The surface covered by the binder was mostly loop: a long, proline-containing stretch of the target, a bacterial flavin reductase family protein, together with a neighboring loop of small residues. A minibinder of 63 residues lay across it with its first two helices. All structures and effects described here came from computation, and none from experiment.

Target sequence: MEVQVTKVTRKPTTALYPVPAVMVSCGTGARANIITLAWVGTLCSEPPLVGISVRPGRYSHELIVETGEFVINLPDAEQARWVDHCGIVSGRDEDKWAACGFTPAPAVEVRAPIIAECPVNIECRVQQTLSLGSHDLFIGQVVAVQVDEAVLDERGRIDLTRARPFAYLNGEYRQVGELLGRIGYSRVSVQP

Starting binder: MLTDEEWDEYFELMDLVRRLPPDEFRAAQREMAELAREAREGRGRAGFIRRIYDEILKRYFSR

Co-folded model of the target and the binder:
Amino acid sequence: MEVQVTKVTRKPTTALYPVPAVMVSCGTGARANIITLAWVGTLCSEPPLVGISVRPGRYSHELIVETGEFVINLPDAEQARWVDHCGIVSGRDEDKWAACGFTPAPAVEVRAPIIAECPVNIECRVQQTLSLGSHDLFIGQVVAVQVDEAVLDERGRIDLTRARPFAYLNGEYRQVGELLGRIGYSRVSVQP
Amino acid sequence: MLTDEEWDEYFELMDLVRRLPPDEFRAAQREMAELAREAREGRGRAGFIRRIYDEILKRYFSR
């Protein structure tokens, strides 16, 4: 039996993965909500800009439009079930804070809450909104980053064994695996 | 279960916490996170938000 490498051509579709799965908190008061998004990315370093893509029909969309603010909360692996839940269920239909046991806590720069249980919280103010089709892209400027001290090493870097991040790919949530190398290692002599 | 009014009161407390001096803000924020983790670890979920509210209000805004 021969093993061949042949490509299968697919229709144009969204096939960019692995990607993060993040929980975005938005709104204030009793209306404050959480939505899970996979379509999130860093767009610019100076100023620090991120993008999130949200369907106009989602409850969180109207909250972000009303407030001009959102918080990207990076979950840990133990939260994966609730990350999935917050991506499926509408905040119009349930109080996700109570259902998932997440605690809204004060952000440093925005009125939108952070999720206290998430090890990293990225506070954003909307700078621009683009209508793309099925989704609107909110371009947010990062105005503060909070990191749980418990996930930092002694140099102030996020320790992946403590933070326990995970990614979304092809309908699956998977933890990050073994270290492959540090930035720049390709410029050092490789030894097996 | 919290009512909308109870949630609004909680968010008003969060606004008060945001106005604390920096050292007190971080202390209050840390205490809120610690109480939240305690409740999540099986100490019971009923009333945990109300407990956080009462503890923070007492410690930082009691008169």

At the start, the binder's first helix ran past the target's Thr28 to Ala32 loop and on to its Pro104, Pro106 and Pro113. The second helix followed the target from Thr103 to Val108. Each candidate was made from the best design so far, called the template, and compared with it. All changes were to the binder.

The first candidate carried F11L. Phe11, in the first helix, had rested against the target's Thr28, Gly29, Ala32, Pro104 and Pro113. In comparison to the template, this binder showed a large loss of predicted affinity. No reliable placement on the target emerged, and the change was dropped. The broad ring probably bridged the two target loops in a way that the smaller leucine could not.

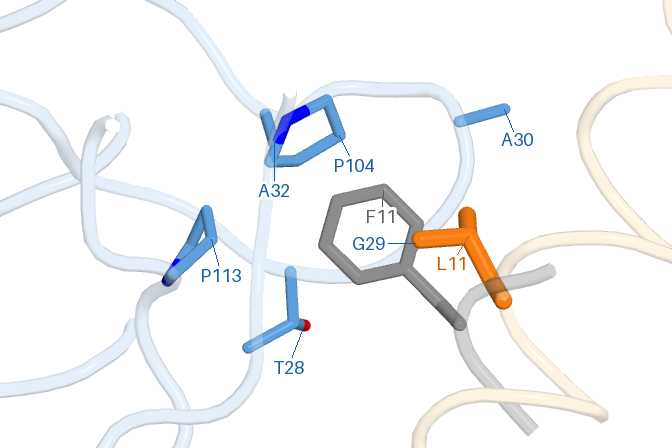
F11L near the target's Thr28, Gly29, Ala30, Ala32, Pro104 and Pro113, with the old side chain in gray, the new one in orange and target residues in blue. Only one of the repeated predictions is pictured each time, with dashes for its possible hydrogen bonds; only those that persist from model to model count as bonds in the text.

G44N altered a glycine in the loop after the second helix, which had no lasting contact with the target. Our calculations indicated that it favored complex formation, and it became the template. Asn44 also stayed clear of the target. Elsewhere, the binder's Arg18 moved from the target's Pro106 to Val108, its Phe25 reached the target's Ala107, and its Arg37 formed a salt bridge with the target's Glu117. Binder Trp7 lost its hold on target Asp95. Any benefit seemed indirect, perhaps arising from a different loop shape.

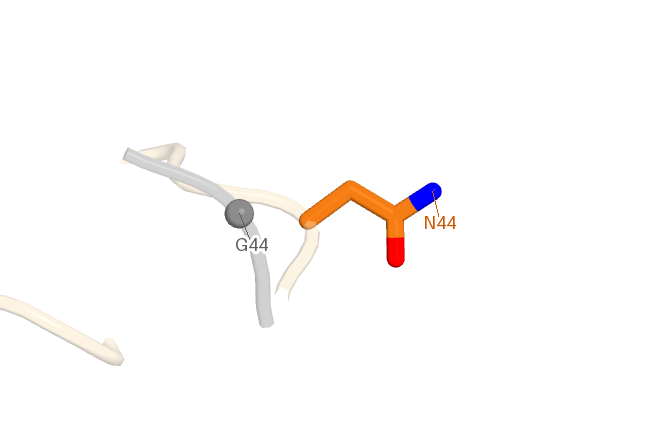
G44N, with the old binder laid onto the new pose and no target residue near enough to draw.

D8F and D15I came together in the first helix. Asp8 had hydrogen-bonded to the backbone of the target's Ala30, and Asp15 had formed a salt bridge with the target's Arg111. Predicted affinity worsened, and neither was kept. Phe8 found no steady partner, and Ile15 merely leaned against Arg111. The binder's Arg18 also lost a hydrogen bond to the backbone of target Ala107. Trading polar pairings for hydrophobic bulk probably brought little in return, though the cost could not be assigned to either change.

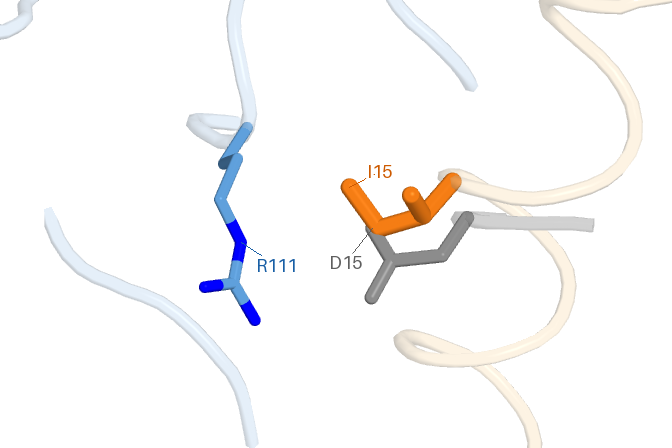
D15I beside the target's Arg111.

The next candidate combined P22R and A36L in the second helix. Pro22 had made no regular contact, while Ala36 had only grazed the target's Thr103. The double mutant was expected to bind more avidly than the template, and replaced it. Leu36 lay against the target's Thr103 and Pro104, Arg22 remained unengaged, and the binder's Arg40 gained a hydrogen bond to the backbone of target Trp97. Leucine plausibly filled space that alanine had left empty, but the gain belonged to the pair.

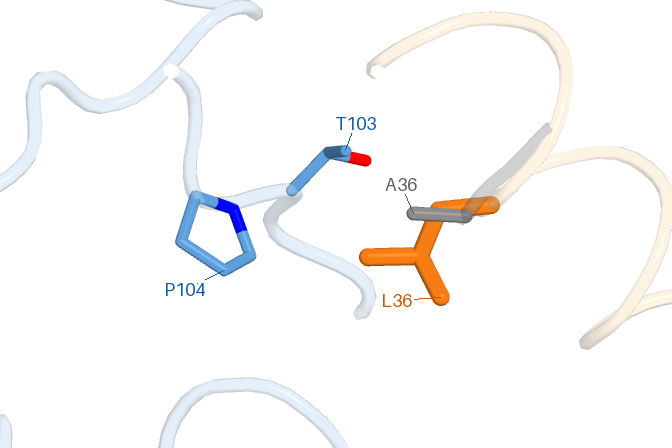
A36L with the target's Thr103 and Pro104.

W7L and M14L placed two leucines in the first helix. Trp7 had touched the target's Ala30, Trp97 and Pro104, and Met14 had stretched over its Pro104, Ala105, Pro106 and Pro113. Relative to the template, this binder showed a large loss of computed affinity and was set aside. Its position on the target could not be modelled with confidence. Losing both the wide indole and the long methionine may have removed too much of the helix's nonpolar footing.

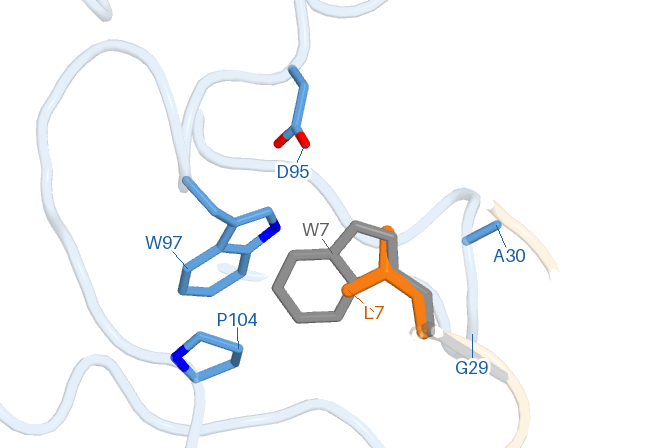
W7L laid onto the earlier design's pose, among the target's Gly29, Ala30, Asp95, Trp97 and Pro104.

F25L replaced a ring in the second helix that had covered the target's Pro106, Ala107 and Val108. The calculations indicated that it disfavored complex formation, so Phe25 stayed. Of those partners, Leu25 kept only Val108, and a new contact between binder Arg18 and target Val110 did not compensate. Leucine seemed too small to span this stretch of loop.

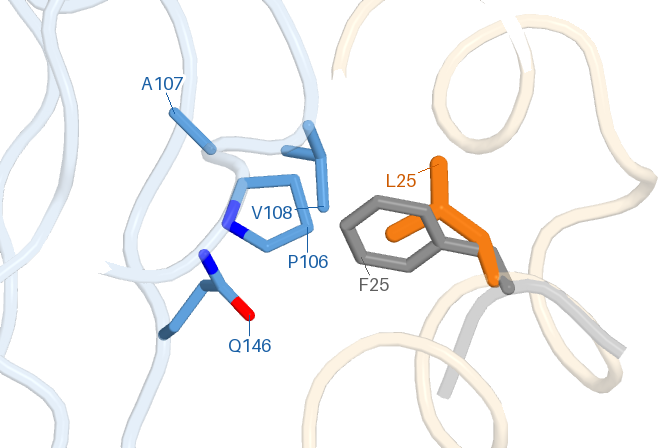
F25L with the target's Pro106, Ala107, Val108 and Gln146.

A33D was then tried in the second helix, where Ala33 had sat just within reach of the target's Thr103, Ala105 and Ala116. Predicted affinity worsened sharply, no dependable pose was found, and the change was discarded. A larger, charged side chain probably had neither room nor a partner in this close, largely nonpolar spot. Faint contacts had not meant that the position was free to vary.

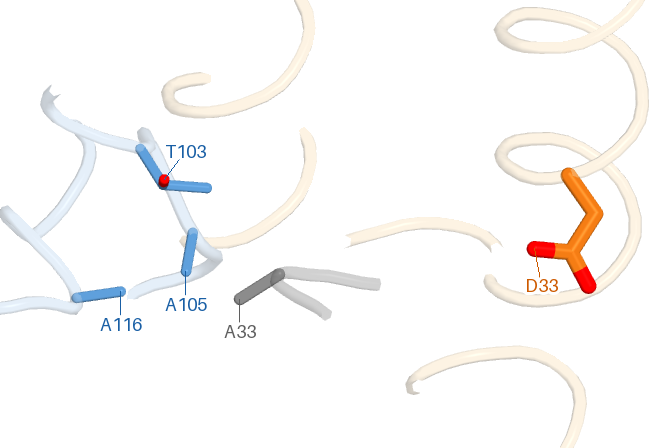
A33D laid onto the earlier design's pose, facing the target's Thr103, Ala105 and Ala116.

L36Q put a polar side chain where leucine had met the target's Thr103 and Pro104. The mutant was predicted to bind less avidly than the template and was not carried forward. Gln36 retained Thr103 but lost Pro104. The binder's Arg40 left the target's Trp97 for its Gly101 and Glu117, yet these new bonds did not rescue the candidate. The proline ring likely suited a hydrophobic neighbor better than an amide.

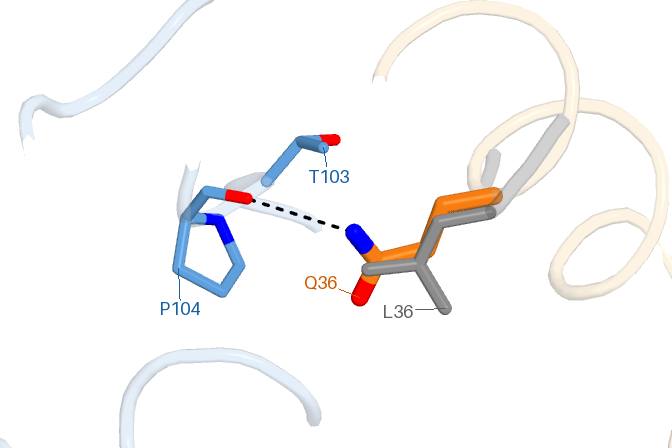
L36Q next to the target's Thr103 and Pro104.

R26G removed a second-helix side chain that had formed no persistent contact with the target. Compared with the template, this binder showed essentially no change in predicted affinity. Gly26 made no contact either, which suggested that the arginine contributed little to the interface. The template stood.

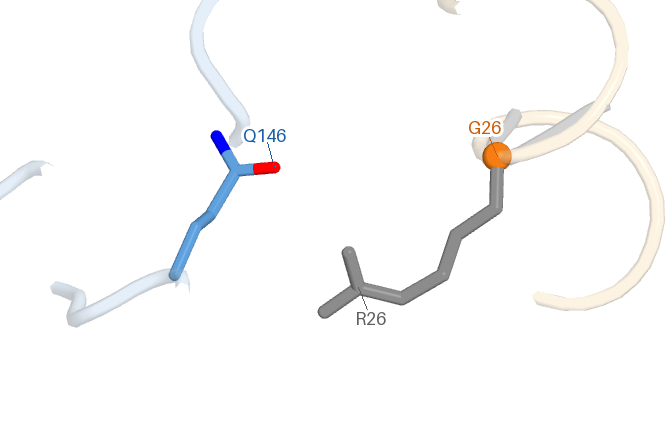
R26G in the vicinity of the target's Gln146.

M14L was next made by itself, at the methionine lying across the target's Pro104, Ala105, Pro106 and Pro113. By our calculations it disfavored complex formation, and it was rejected. Leu14 held Ala105 and Pro106 but missed Pro104 and Pro113, although binder Trp7 regained a hydrogen bond to target Asp95. The longer, unbranched methionine probably fitted better among the prolines. The loss was smaller than with W7L added to the same template, implying that Trp7 mattered too.

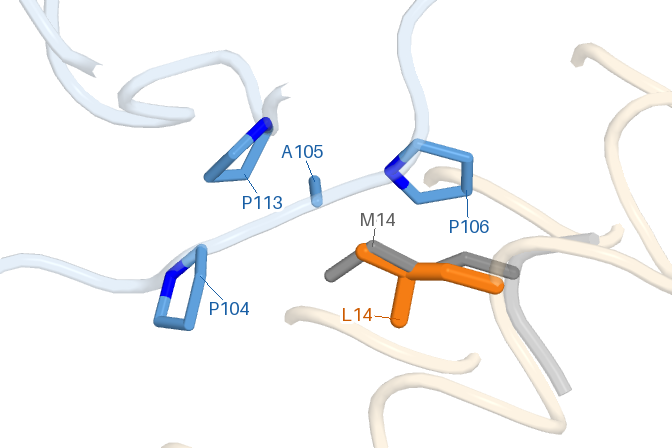
M14L among the target's Pro104, Ala105, Pro106 and Pro113.

F11Y was paired with R26A. Phe11 had been in contact with the target's Thr28, Gly29, Ala32 and Pro113, while Arg26 had no regular partner. Modelled affinity worsened, and both changes were dropped. Tyr11 kept its neighbors except Ala32, and Ala26 stayed out of contact. Because position 26 had tolerated glycine, the added hydroxyl was the likelier cause, perhaps by displacing the ring from a snug site, though F11Y was not tested alone.

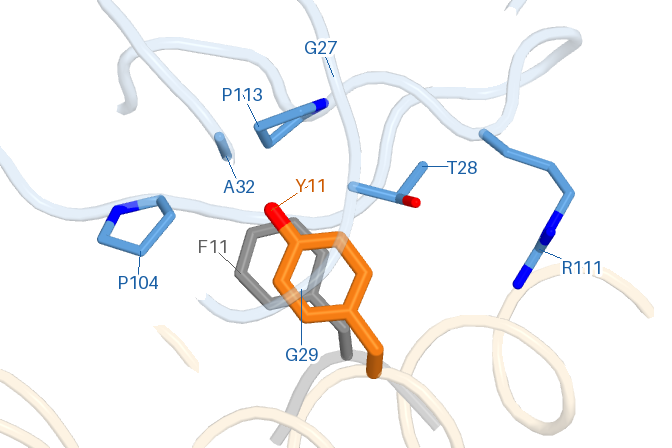
F11Y with the target's Gly27, Thr28, Gly29, Ala32, Pro104, Arg111 and Pro113.

R26H and Q29R were combined in the second helix. Arg26 had been unengaged, whereas Gln29 had lain against the target's Pro106 and hydrogen-bonded to its backbone and to target Gln146. The mutant was expected to bind about as well as the template, which was retained. Arg29 preserved both hydrogen bonds and also reached the target's Ala105 and Ile114. His26 brushed target Gln146, and binder Arg37 gained a hydrogen bond to target Thr103. Keeping the original bonds may have preserved the fit, but the extra contacts brought no evident benefit.

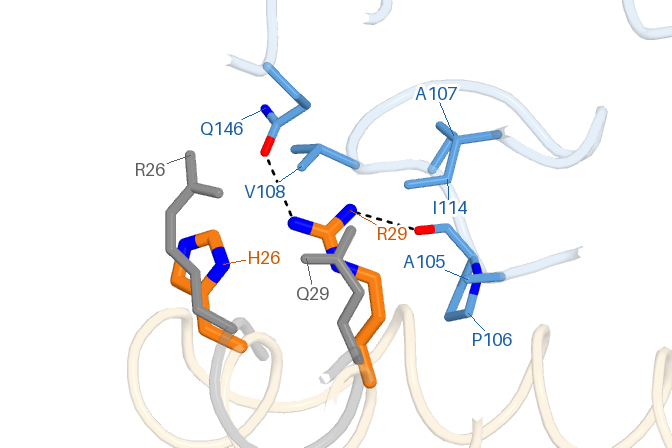
Q29R and R26H with the target's Ala105, Pro106, Ala107, Val108, Ile114 and Gln146.

M1L changed the binder's N-terminal residue, which had not settled against the target. Predicted affinity was essentially unchanged from the template, and the change was not adopted. Leu1 only skimmed the target's Asp95, probably too peripheral a contact to matter.

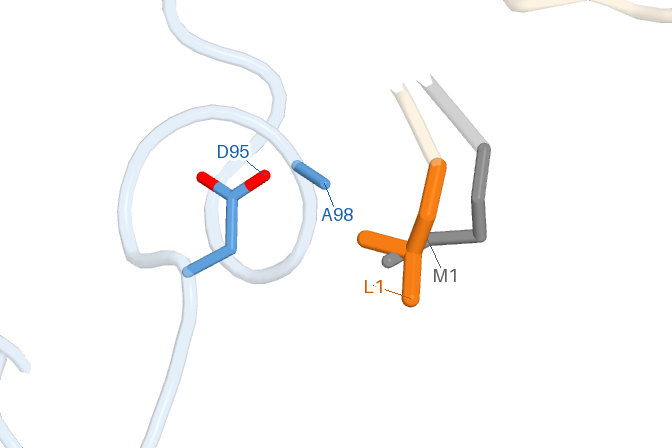
M1L near the target's Asp95 and Ala98.

F11D and R18S both fell in the first helix. Phe11 had nestled among the target's Thr28, Gly29, Ala32 and Pro113. Arg18 had hydrogen-bonded to the backbone of the target's Ala107 and Val110 and touched its Val108 and Arg111, despite the like charge of the latter. The calculations indicated that the pair strongly disfavored complex formation, and it was abandoned. No credible pose remained. A charge in the ring's nonpolar site and a serine too short for the backbone bonds could each have contributed.

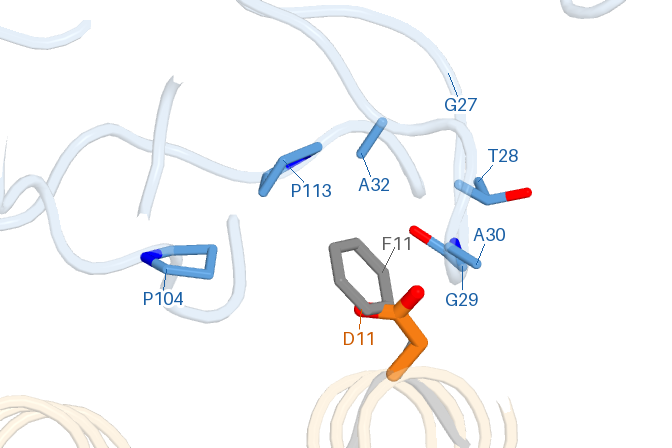
F11D laid onto the earlier design's pose, with the target's Gly27, Thr28, Gly29, Ala30, Ala32, Pro104 and Pro113.

F25I returned to the ring over the target's Pro106, Ala107 and Val108. Computed affinity worsened, and the template was kept. Like leucine, Ile25 reached only Val108. The binder's Arg18, Gln29 and Arg40 lost hydrogen bonds to the target's Ala107, Gln146 and Trp97, respectively. Binder Arg22 did pair with target Glu109, and Arg18 touched target Val110, but this was not enough. Hydrophobicity without the ring's breadth appeared insufficient here.

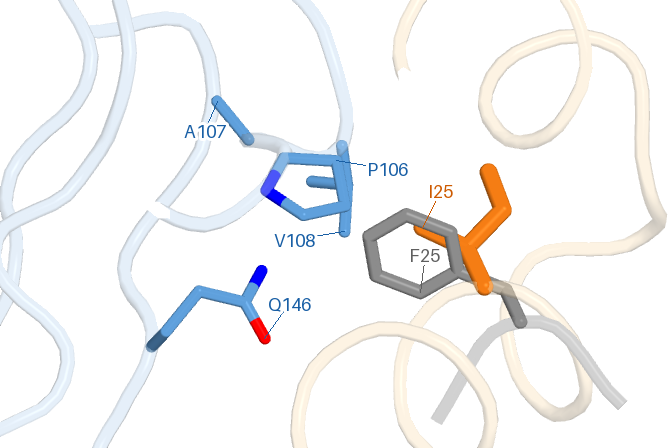
F25I with the target's Pro106, Ala107, Val108 and Gln146.

L36Y introduced a ring where leucine had lain on the target's Thr103 and Pro104. The mutant was predicted to bind more avidly than the template and took its place. Tyr36 kept both partners. The binder's Arg40 shifted from the backbone of target Trp97 to that of Gly101, while binder Val17 lost touch with target Pro106. Since Arg40 had also moved to Gly101 with glutamine at position 36, the likelier advantage was a broad aromatic face against the threonine and proline.

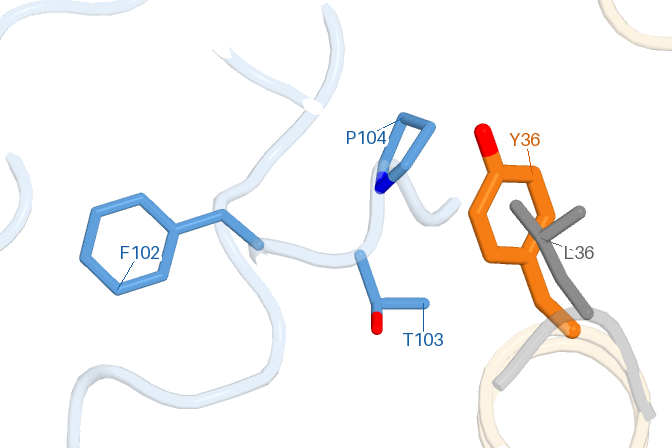
L36Y with the target's Phe102, Thr103 and Pro104.

That candidate was the best overall. It differed from the start by P22R, A36Y and G44N, and had a confidently modelled interface and far better predicted binding.

Final binder: MLTDEEWDEYFELMDLVRRLPRDEFRAAQREMAELYREAREGRNRAGFIRRIYDEILKRYFSR

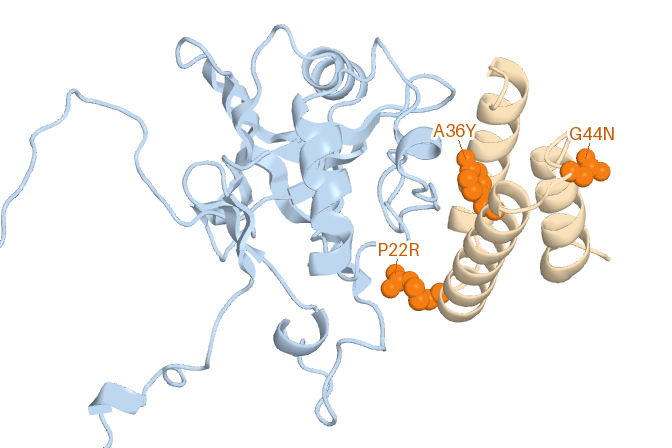
The whole final complex, with the target in pale blue, the binder in pale orange and the side chains that differ from the start as orange spheres.

The predictions favored a binder that covered the target's loops with broad nonpolar side chains. On the binder, this meant phenylalanine at 11 between the Thr28 to Ala32 loop and Pro113, methionine at 14 among the prolines, phenylalanine at 25 over Pro106 to Val108, and tyrosine, ahead of leucine, at 36 on Thr103 and Pro104. Tryptophan at 7, beside target Trp97 and Pro104, also appeared important.

Polar binder residues framed this core. Tyr10, Arg18, Gln29 and Arg40 hydrogen-bonded to the loop's backbone, Asp15 paired with target Arg111, and Arg37 and Arg40 with target Glu117, although their individual worth was not isolated. Asparagine was preferred to glycine at binder position 44 without touching the target, while positions 1 and 26 tolerated the changes tried. The predictions argued against smaller aliphatic residues at 11, 14 or 25, a charge in place of Ala33, glutamine at 36, and exchanging Asp8 and Asp15 together for hydrophobic residues.